# Mutating an antibody Fv against a DUF4332 domain-containing protein

The target is a DUF4332 domain-containing protein from Actinomycetes: MSNVDAAVSRSCEMAHVENDLARIKGIGPKHAEVLKSIGVDSVKELRHRNAEKLKEMIETRHGKVIGLSVAECEDWISQAKALDS

The starting binder is an antibody Fv with heavy (HC) and light (LC) chains: VH: DVQLQESGPSLVKPSQTLSLTCSVTGDSVTSHLWSWIRKFPGNRLEYMGYVGSTGRTNYNPSLKSRISITRDTSKNQYYLDLNSVTTEDTATYYCANLDYGYWGQGTLVTVSA VL: DIVLTQSPATLSVTPGNSVSLSCRASQSVDSILHWYQQKSHESPRLLIKYASESLSGIPSRFSGSGSGTDFTLSINSVETEDFGMYFCQQDYVYPDTFGGGTKLEIK

The predicted pose of the binder on its target:
Amino acid sequence: MSNVDAAVSRSCEMAHVENDLARIKGIGPKHAEVLKSIGVDSVKELRHRNAEKLKEMIETRHGKVIGLSVAECEDWISQAKALDS
Amino acid sequence: DVQLQESGPSLVKPSQTLSLTCSVTGDSVTSHLWSWIRKFPGNRLEYMGYVGSTGRTNYNPSLKSRISITRDTSKNQYYLDLNSVTTEDTATYYCANLDYGYWGQGTLVTVSA
Amino acid sequence: DIVLTQSPATLSVTPGNSVSLSCRASQSVDSILHWYQQKSHESPRLLIKYASESLSGIPSRFSGSGSGTDFTLSINSVETEDFGMYFCQQDYVYPDTFGGGTKLEIK
């Protein structure tokens, strides 16, 4: 399987995500859909969020997300800020 | 069945510190974002800030260093301190969790000589 | 800060008629815009989240629409208990901000 075919396959699986959130380790397609629903539809937007507020908004709209913690949200935001540079 | 109740003085003199307590029942002050909002005469609402589940705070820049929000987990309460008040701080103060839609009943604080 | 401008400031309506309340944001808030009702001597009551999301326990005559900068709260067939203040709130850019409110009163 070529690198082009692998890249196309991963892009197709993430076709439900119209933004670059897949660049963040730990953000899968379901996480990206959840983030989009609360106004976070890009790495640019994610880097400006507060981790505690982000977790609160996710939980109030979608209920408890297994494995989601303030620390995980902090990690996502740190990655987003690193990509901005 | 989450309930929030504000308490504190209804009259504060200029230059003093306005101190309010929010008592929370039905949930823990360590579980969510717990906020203070105030409503001025004329129906203008202002978001003041929150204390989060980790104990960290985030304040409206308009209040600069005048505001402090703290909590006491053993009493399941959180607090507002607003320093150096003026008559422009006269408002009804609410404790709230905006994301879940929980609000206290509000307490009017008048700042007057 | 994002400024939310509500219009009209006062809206007089006969019960049974339908009304629309406007909230306009100074910059895009995506769909992260919520609506509250506040009656005299009561705390605000959350009616609509995320511009259009219905909430349990809120009458179906309340609905919301819009995205970006222009938002509408619609009340179909206004009832006497609906009179009071209505506020929009954005939760897209910290700090959260509120509109100046629309007073819904009996005509």

Numbering is sequential along each chain, and residues without an HC or LC prefix belong to the target. Every structure and every effect on binding described here comes from computation rather than experiment.

## The site

The site is largely helical and rich in charge. The HC loops meet Glu52, Lys53, Glu56 and Thr60 and reach out to Val70 and Glu74, while the LC loops cover Ile38, Gly39, Glu45 and Arg61 and also touch Lys53. Each trial is compared with the parent sequence, meaning the best design so far.

## Packing around Glu56 and Ile38

Trial 1 combines HC Tyr100Phe with LC Asp30Tyr, and the prediction is much weaker binding than for the parent sequence. HC Tyr100 originally rests against Glu56 and Thr60, and LC Asp30 lies near the like-charged Asp41. The variant cannot be placed reliably on the target, so whether the lost hydroxyl or the added ring matters is unknown.

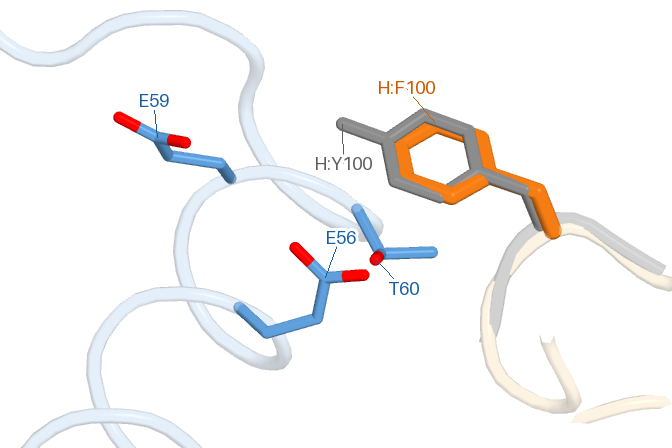
HC Tyr100Phe, with the old side chain in gray, the new one in orange, and target Glu56, Glu59 and Thr60 in blue. These views use one predicted model apiece and draw its polar contacts as dashes; the discussion ignores those that don't recur across predictions.

Trial 2, HC Leu33Ala with LC Tyr50Phe, is flagged by the computation as probably far looser. In the parent sequence HC Leu33 lies across Glu52, Lys53 and Glu56, and LC Tyr50 leans on Ile38 and Arg61. Alanine would give up much of the leucine's packing, but no dependable structure emerges to confirm this.

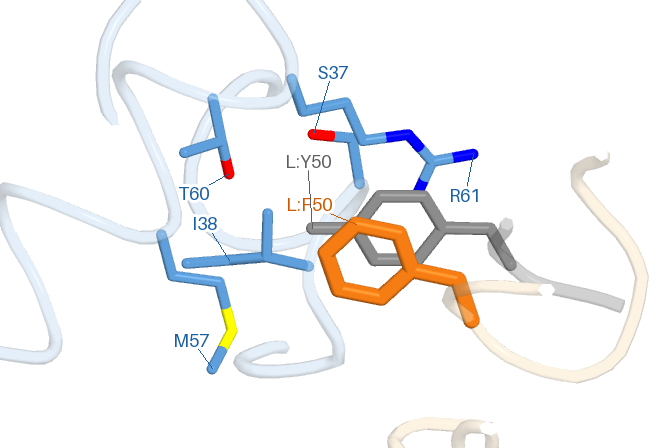
LC Tyr50Phe beside target Ile38, Met57 and Arg61.

Should the binder instead carry HC Leu33Phe and LC Tyr50Arg, as in trial 3, its affinity is expected to fall sharply. The binding mode is again uncertain, although replacing the ring against Arg61 with another positive charge could plausibly cause repulsion.

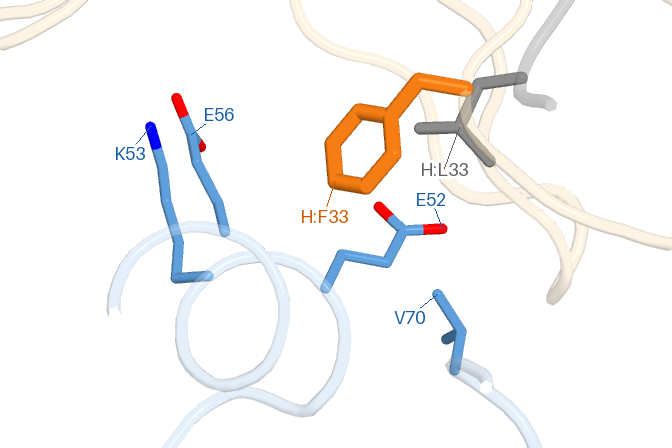
HC Leu33Phe beside target Glu52, Lys53 and Glu56.

Trial 4 presents HC Asp99His, HC Tyr100Lys and LC Tyr92Asp, a variant predicted to underperform the parent sequence by a wide margin. It removes an acid paired with Lys53 and two packing rings, and puts a carboxylate where LC Tyr92 touched Gly39 and Glu45. Without a credible complex, these possible costs remain conjecture.

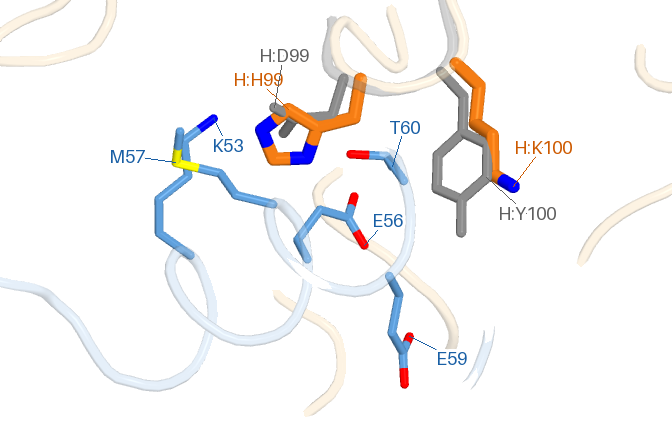
HC Asp99His and HC Tyr100Lys laid onto the earlier design's pose, near target Lys53, Glu56 and Thr60.

## CDR-L3 and the heavy-chain loops

When LC Tyr92Phe and LC Tyr94Asp are introduced in trial 5, the modelled complex is tighter. LC Phe92 keeps the contacts with Gly39 and Glu45, so these do not need the hydroxyl. Neither residue at LC 94 touches the target consistently, though an acid may suit the surroundings of Lys53. Elsewhere, LC Asp91 now packs against Lys53 and HC Ser53 adds a hydrogen bond to Glu52. Both mutations enter the parent sequence.

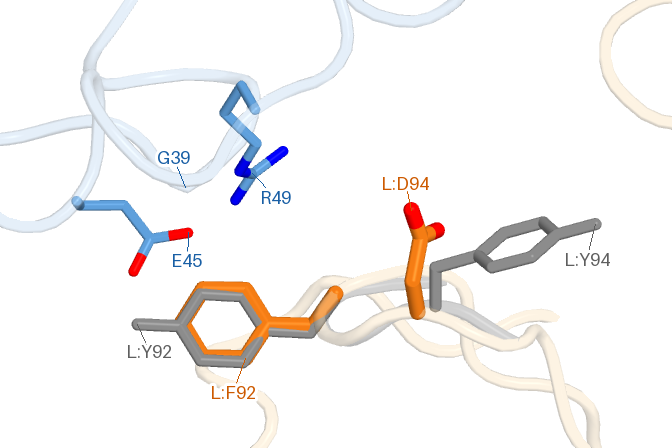
LC Tyr92Phe and LC Tyr94Asp with target Gly39, Glu45 and Arg49.

Following HC Tyr100Arg and LC Ile32Leu in trial 6, predicted binding is impaired. The arginine forms a salt bridge with Glu56 and a hydrogen bond with Thr60, but LC 32 moves from Ile38 and Gly39 to Arg49 and Met57. HC Ser53 and HC Thr54 lose contacts with Glu52, and LC Asp30 approaches Glu45, suggesting a shifted fit that outweighs the new pairing.

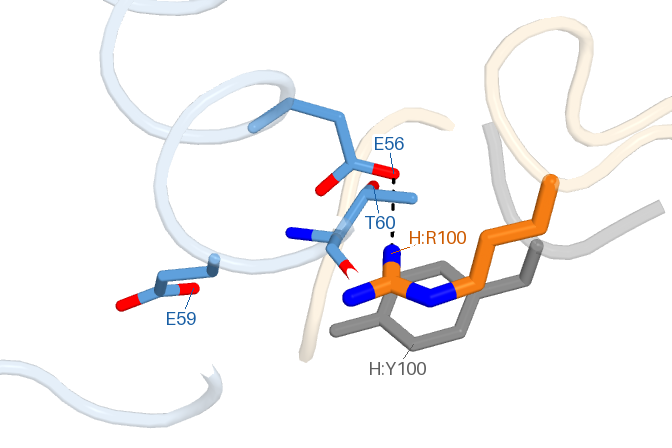
HC Tyr100Arg near target Glu56, Glu59 and Thr60.

For trial 7, HC Thr54Ser with HC Arg56Lys, the computed verdict is essentially unchanged binding. In CDR-H2, serine keeps the hydrogen bonds to Glu52 but loses threonine's packing against Glu52 and Val70. Lysine pairs only with Glu74, where arginine also reached Glu52. This edge appears tolerant of conservative changes, though neither is kept.

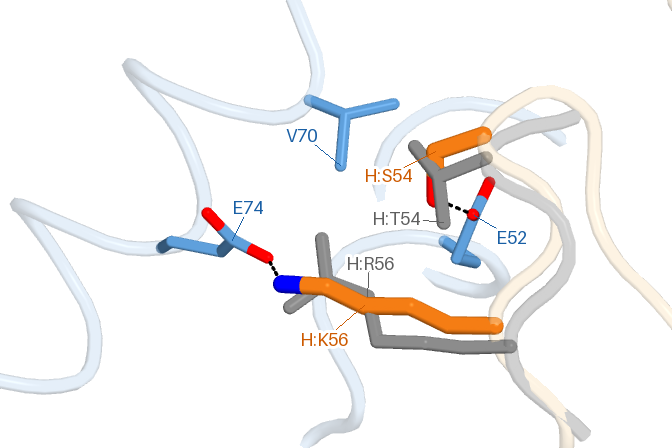
HC Thr54Ser and HC Arg56Lys with target Glu52, Val70 and Glu74.

Trial 8, HC Leu33Phe with HC Asp99Leu, is predicted to be about indistinguishable from the parent sequence, which stays. At HC 99, leucine forfeits the Lys53 salt bridge but removes a negative charge beside Glu56 and reaches Met57. HC Phe33 loses leucine's contact with Glu52, and HC Ser53 its hydrogen bonds there, so gains and losses may cancel. Tolerance of the phenylalanine here casts suspicion on LC Tyr50Arg in trial 3.

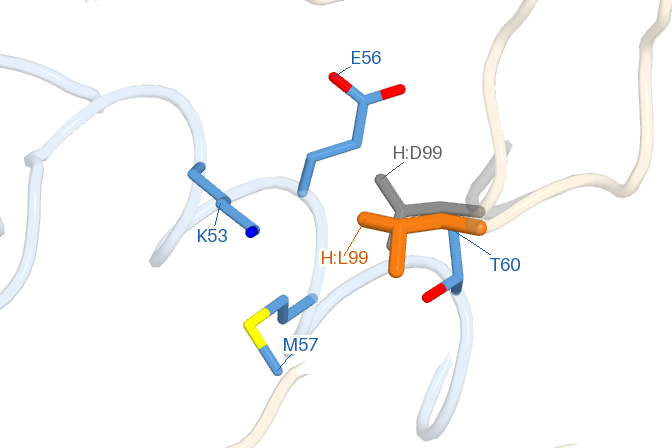
HC Asp99Leu among target Lys53, Glu56, Met57 and Thr60.

Should the binder carry HC Leu33Ile and LC Phe92Trp, as in trial 9, its predicted affinity drops steeply. Both positions keep their partners, and the tryptophan adds a backbone hydrogen bond to Arg49. However, LC Ile32 loses Gly39, LC Tyr50 loses Ile38, and Lys53 switches from HC Asp99 to LC Asp94. The altered shapes may disturb the fit, but the contacts hardly explain so large a loss.

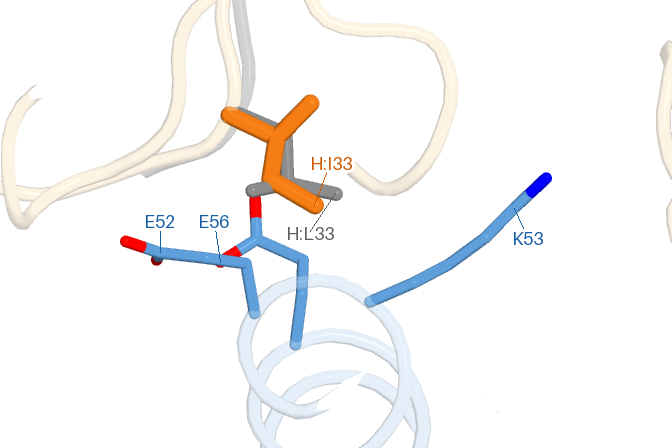
HC Leu33Ile against target Glu52, Lys53 and Glu56.

## The Arg61 flank and CDR-H3

Trial 10 presents HC Arg56Ser and LC Tyr50His, a variant expected to bind far less well than the parent sequence. Serine cannot replace the salt bridges to Glu52 and Glu74, and histidine offers Ile38 and Arg61 a smaller, more polar ring. Either could contribute, but the variant's position on the target is unresolved.

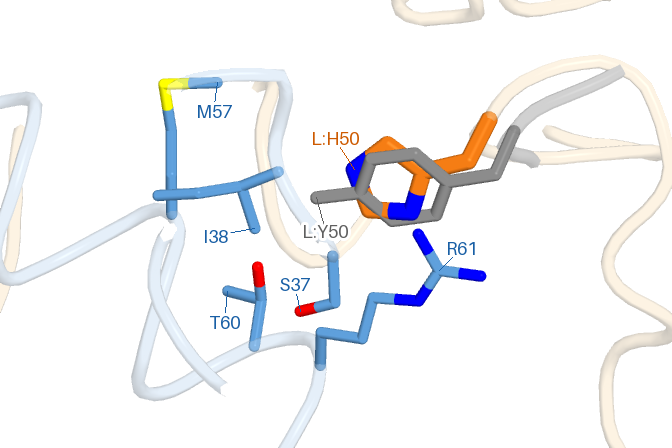
LC Tyr50His near target Ile38, Met57 and Arg61.

When trial 11 introduces HC Thr54Ser, LC Ser31Asp and LC Ile32Leu, the computed complex is weaker. LC Asp31 gains a salt bridge to Arg61 where serine had no stable partner. Against this, HC 54 loses its packing, LC 32 loses Gly39 and HC Tyr100 loses Thr60. Lys53 again turns to LC Asp94, perhaps leaving HC Asp99 uncompensated beside Glu56.

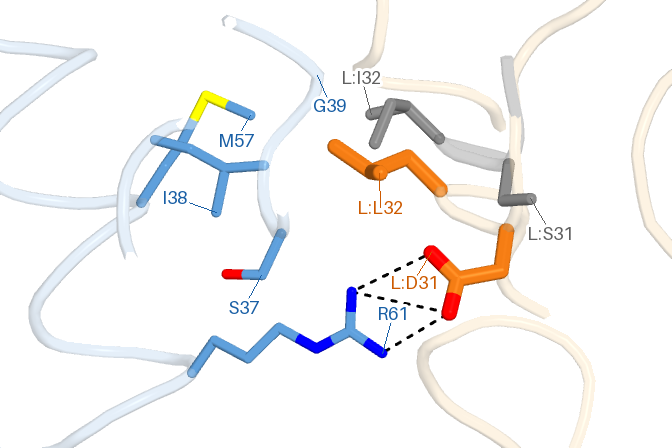
LC Ile32Leu and LC Ser31Asp with target Ile38, Gly39 and Arg61.

Following HC Asp99Met, LC Asp30His and LC Ile32Leu in trial 12, the complex shows improved predicted binding. Methionine gives up the salt bridge and lies along Lys53, Glu56, Met57 and Thr60, while Lys53 also exchanges LC Asp91 for LC Asp94. LC His30 removes the acid near Asp41 and touches Gly39, which LC Leu32 releases while keeping Ile38. Less repulsion and broader packing at HC 99 are plausible causes, although no mutation is isolated. All three are carried forward.

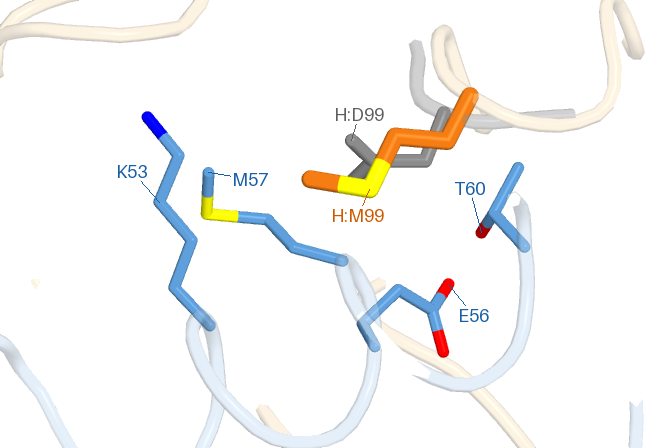
HC Asp99Met among target Lys53, Glu56, Met57 and Thr60.

For trial 13, LC Leu32Met with LC Glu53Gln, the prediction is little change, and the parent sequence stands. Methionine touches Ile38 as leucine does, while glutamine loses the salt bridge to Arg61. That bridge may contribute little, unless the methionine compensates.

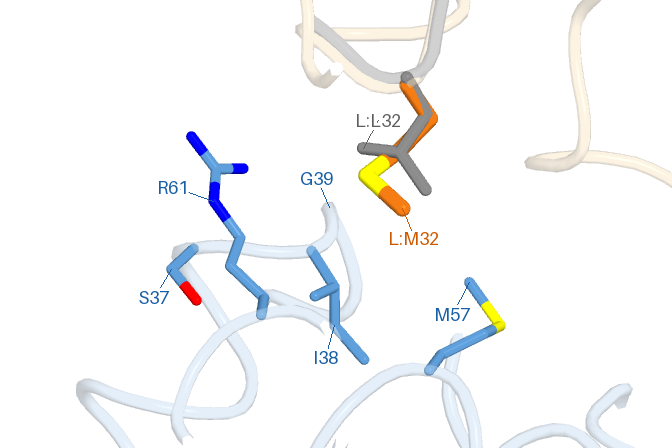
LC Leu32Met near target Ile38, Gly39 and Met57.

Trial 14, with HC Thr54Ser, HC Tyr100Arg and LC Glu53Gln, is modelled as roughly level with the parent sequence and is not retained. Arginine keeps the Thr60 contact and pairs with Glu56, which loses its hydrogen bonds to HC Leu33 and HC Asn97. Packing at HC 54 and the bridge from LC 53 to Arg61 also disappear, possibly offsetting a gain.

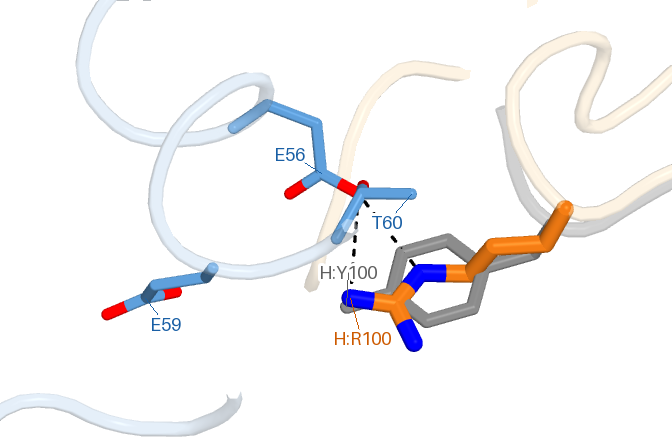
HC Tyr100Arg beside target Glu56, Glu59 and Thr60.

Should the binder carry HC Tyr100Arg and LC Ser31Asp, as in trial 15, its affinity is expected to rise. The arginine trades tyrosine's Thr60 contact for a salt bridge with Glu56, which loses the same hydrogen bonds as in trial 14. LC Asp31 pairs with Arg61, where serine only grazed Ser37 and Arg61. Both mutations are kept. Each has also appeared in a variant predicted to be weaker, so their value seems to depend on the accompanying residues.

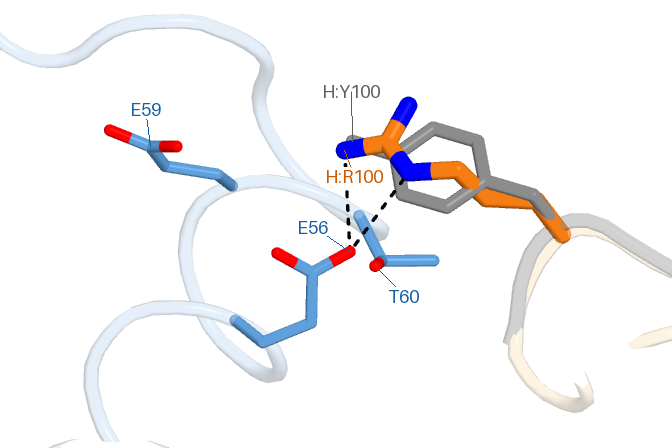
HC Tyr100Arg with target Glu56, Glu59 and Thr60.

## The interface as a whole

The best design comes from trial 15 and is predicted to bind far better than the starting Fv. It carries HC Asp99Met, HC Tyr100Arg, LC Asp30His, LC Ser31Asp, LC Ile32Leu, LC Tyr92Phe and LC Tyr94Asp, and its interface is modelled with confidence.

Its sequence is: VH: DVQLQESGPSLVKPSQTLSLTCSVTGDSVTSHLWSWIRKFPGNRLEYMGYVGSTGRTNYNPSLKSRISITRDTSKNQYYLDLNSVTTEDTATYYCANLMRGYWGQGTLVTVSA VL: DIVLTQSPATLSVTPGNSVSLSCRASQSVHDLLHWYQQKSHESPRLLIKYASESLSGIPSRFSGSGSGTDFTLSINSVETEDFGMYFCQQDFVDPDTFGGGTKLEIK

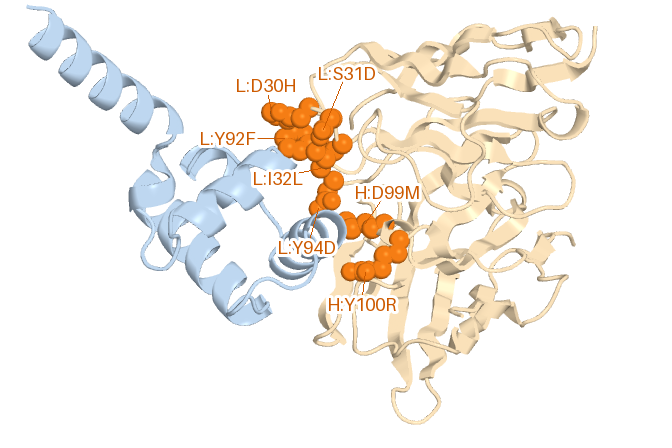
The final complex, with the target in pale blue, the binder in pale orange and the mutated side chains as orange spheres.

The predictions favor charges matched locally to the target: HC Arg100 opposite Glu56, a basic residue at HC 56 for Glu74, LC Asp31 beside Arg61, and LC Asp94 with LC Asp96 around Lys53. Between these pairs they favor packing by HC Leu33, HC Met99, LC Tyr50, LC Phe92 and leucine or methionine at LC 32. Histidine at LC 30 covers Gly39, and small hydroxyl side chains at HC 53 and HC 54 hold Glu52.

Because mutations are always tested together, the cautions are inferences. The predictions discourage acids at HC 99, LC 30 and LC 92, all near target carboxylates. Every variant that replaces LC Tyr50 fares far worse, as do those with alanine or isoleucine at HC 33, serine at HC 56 or tryptophan at LC 92.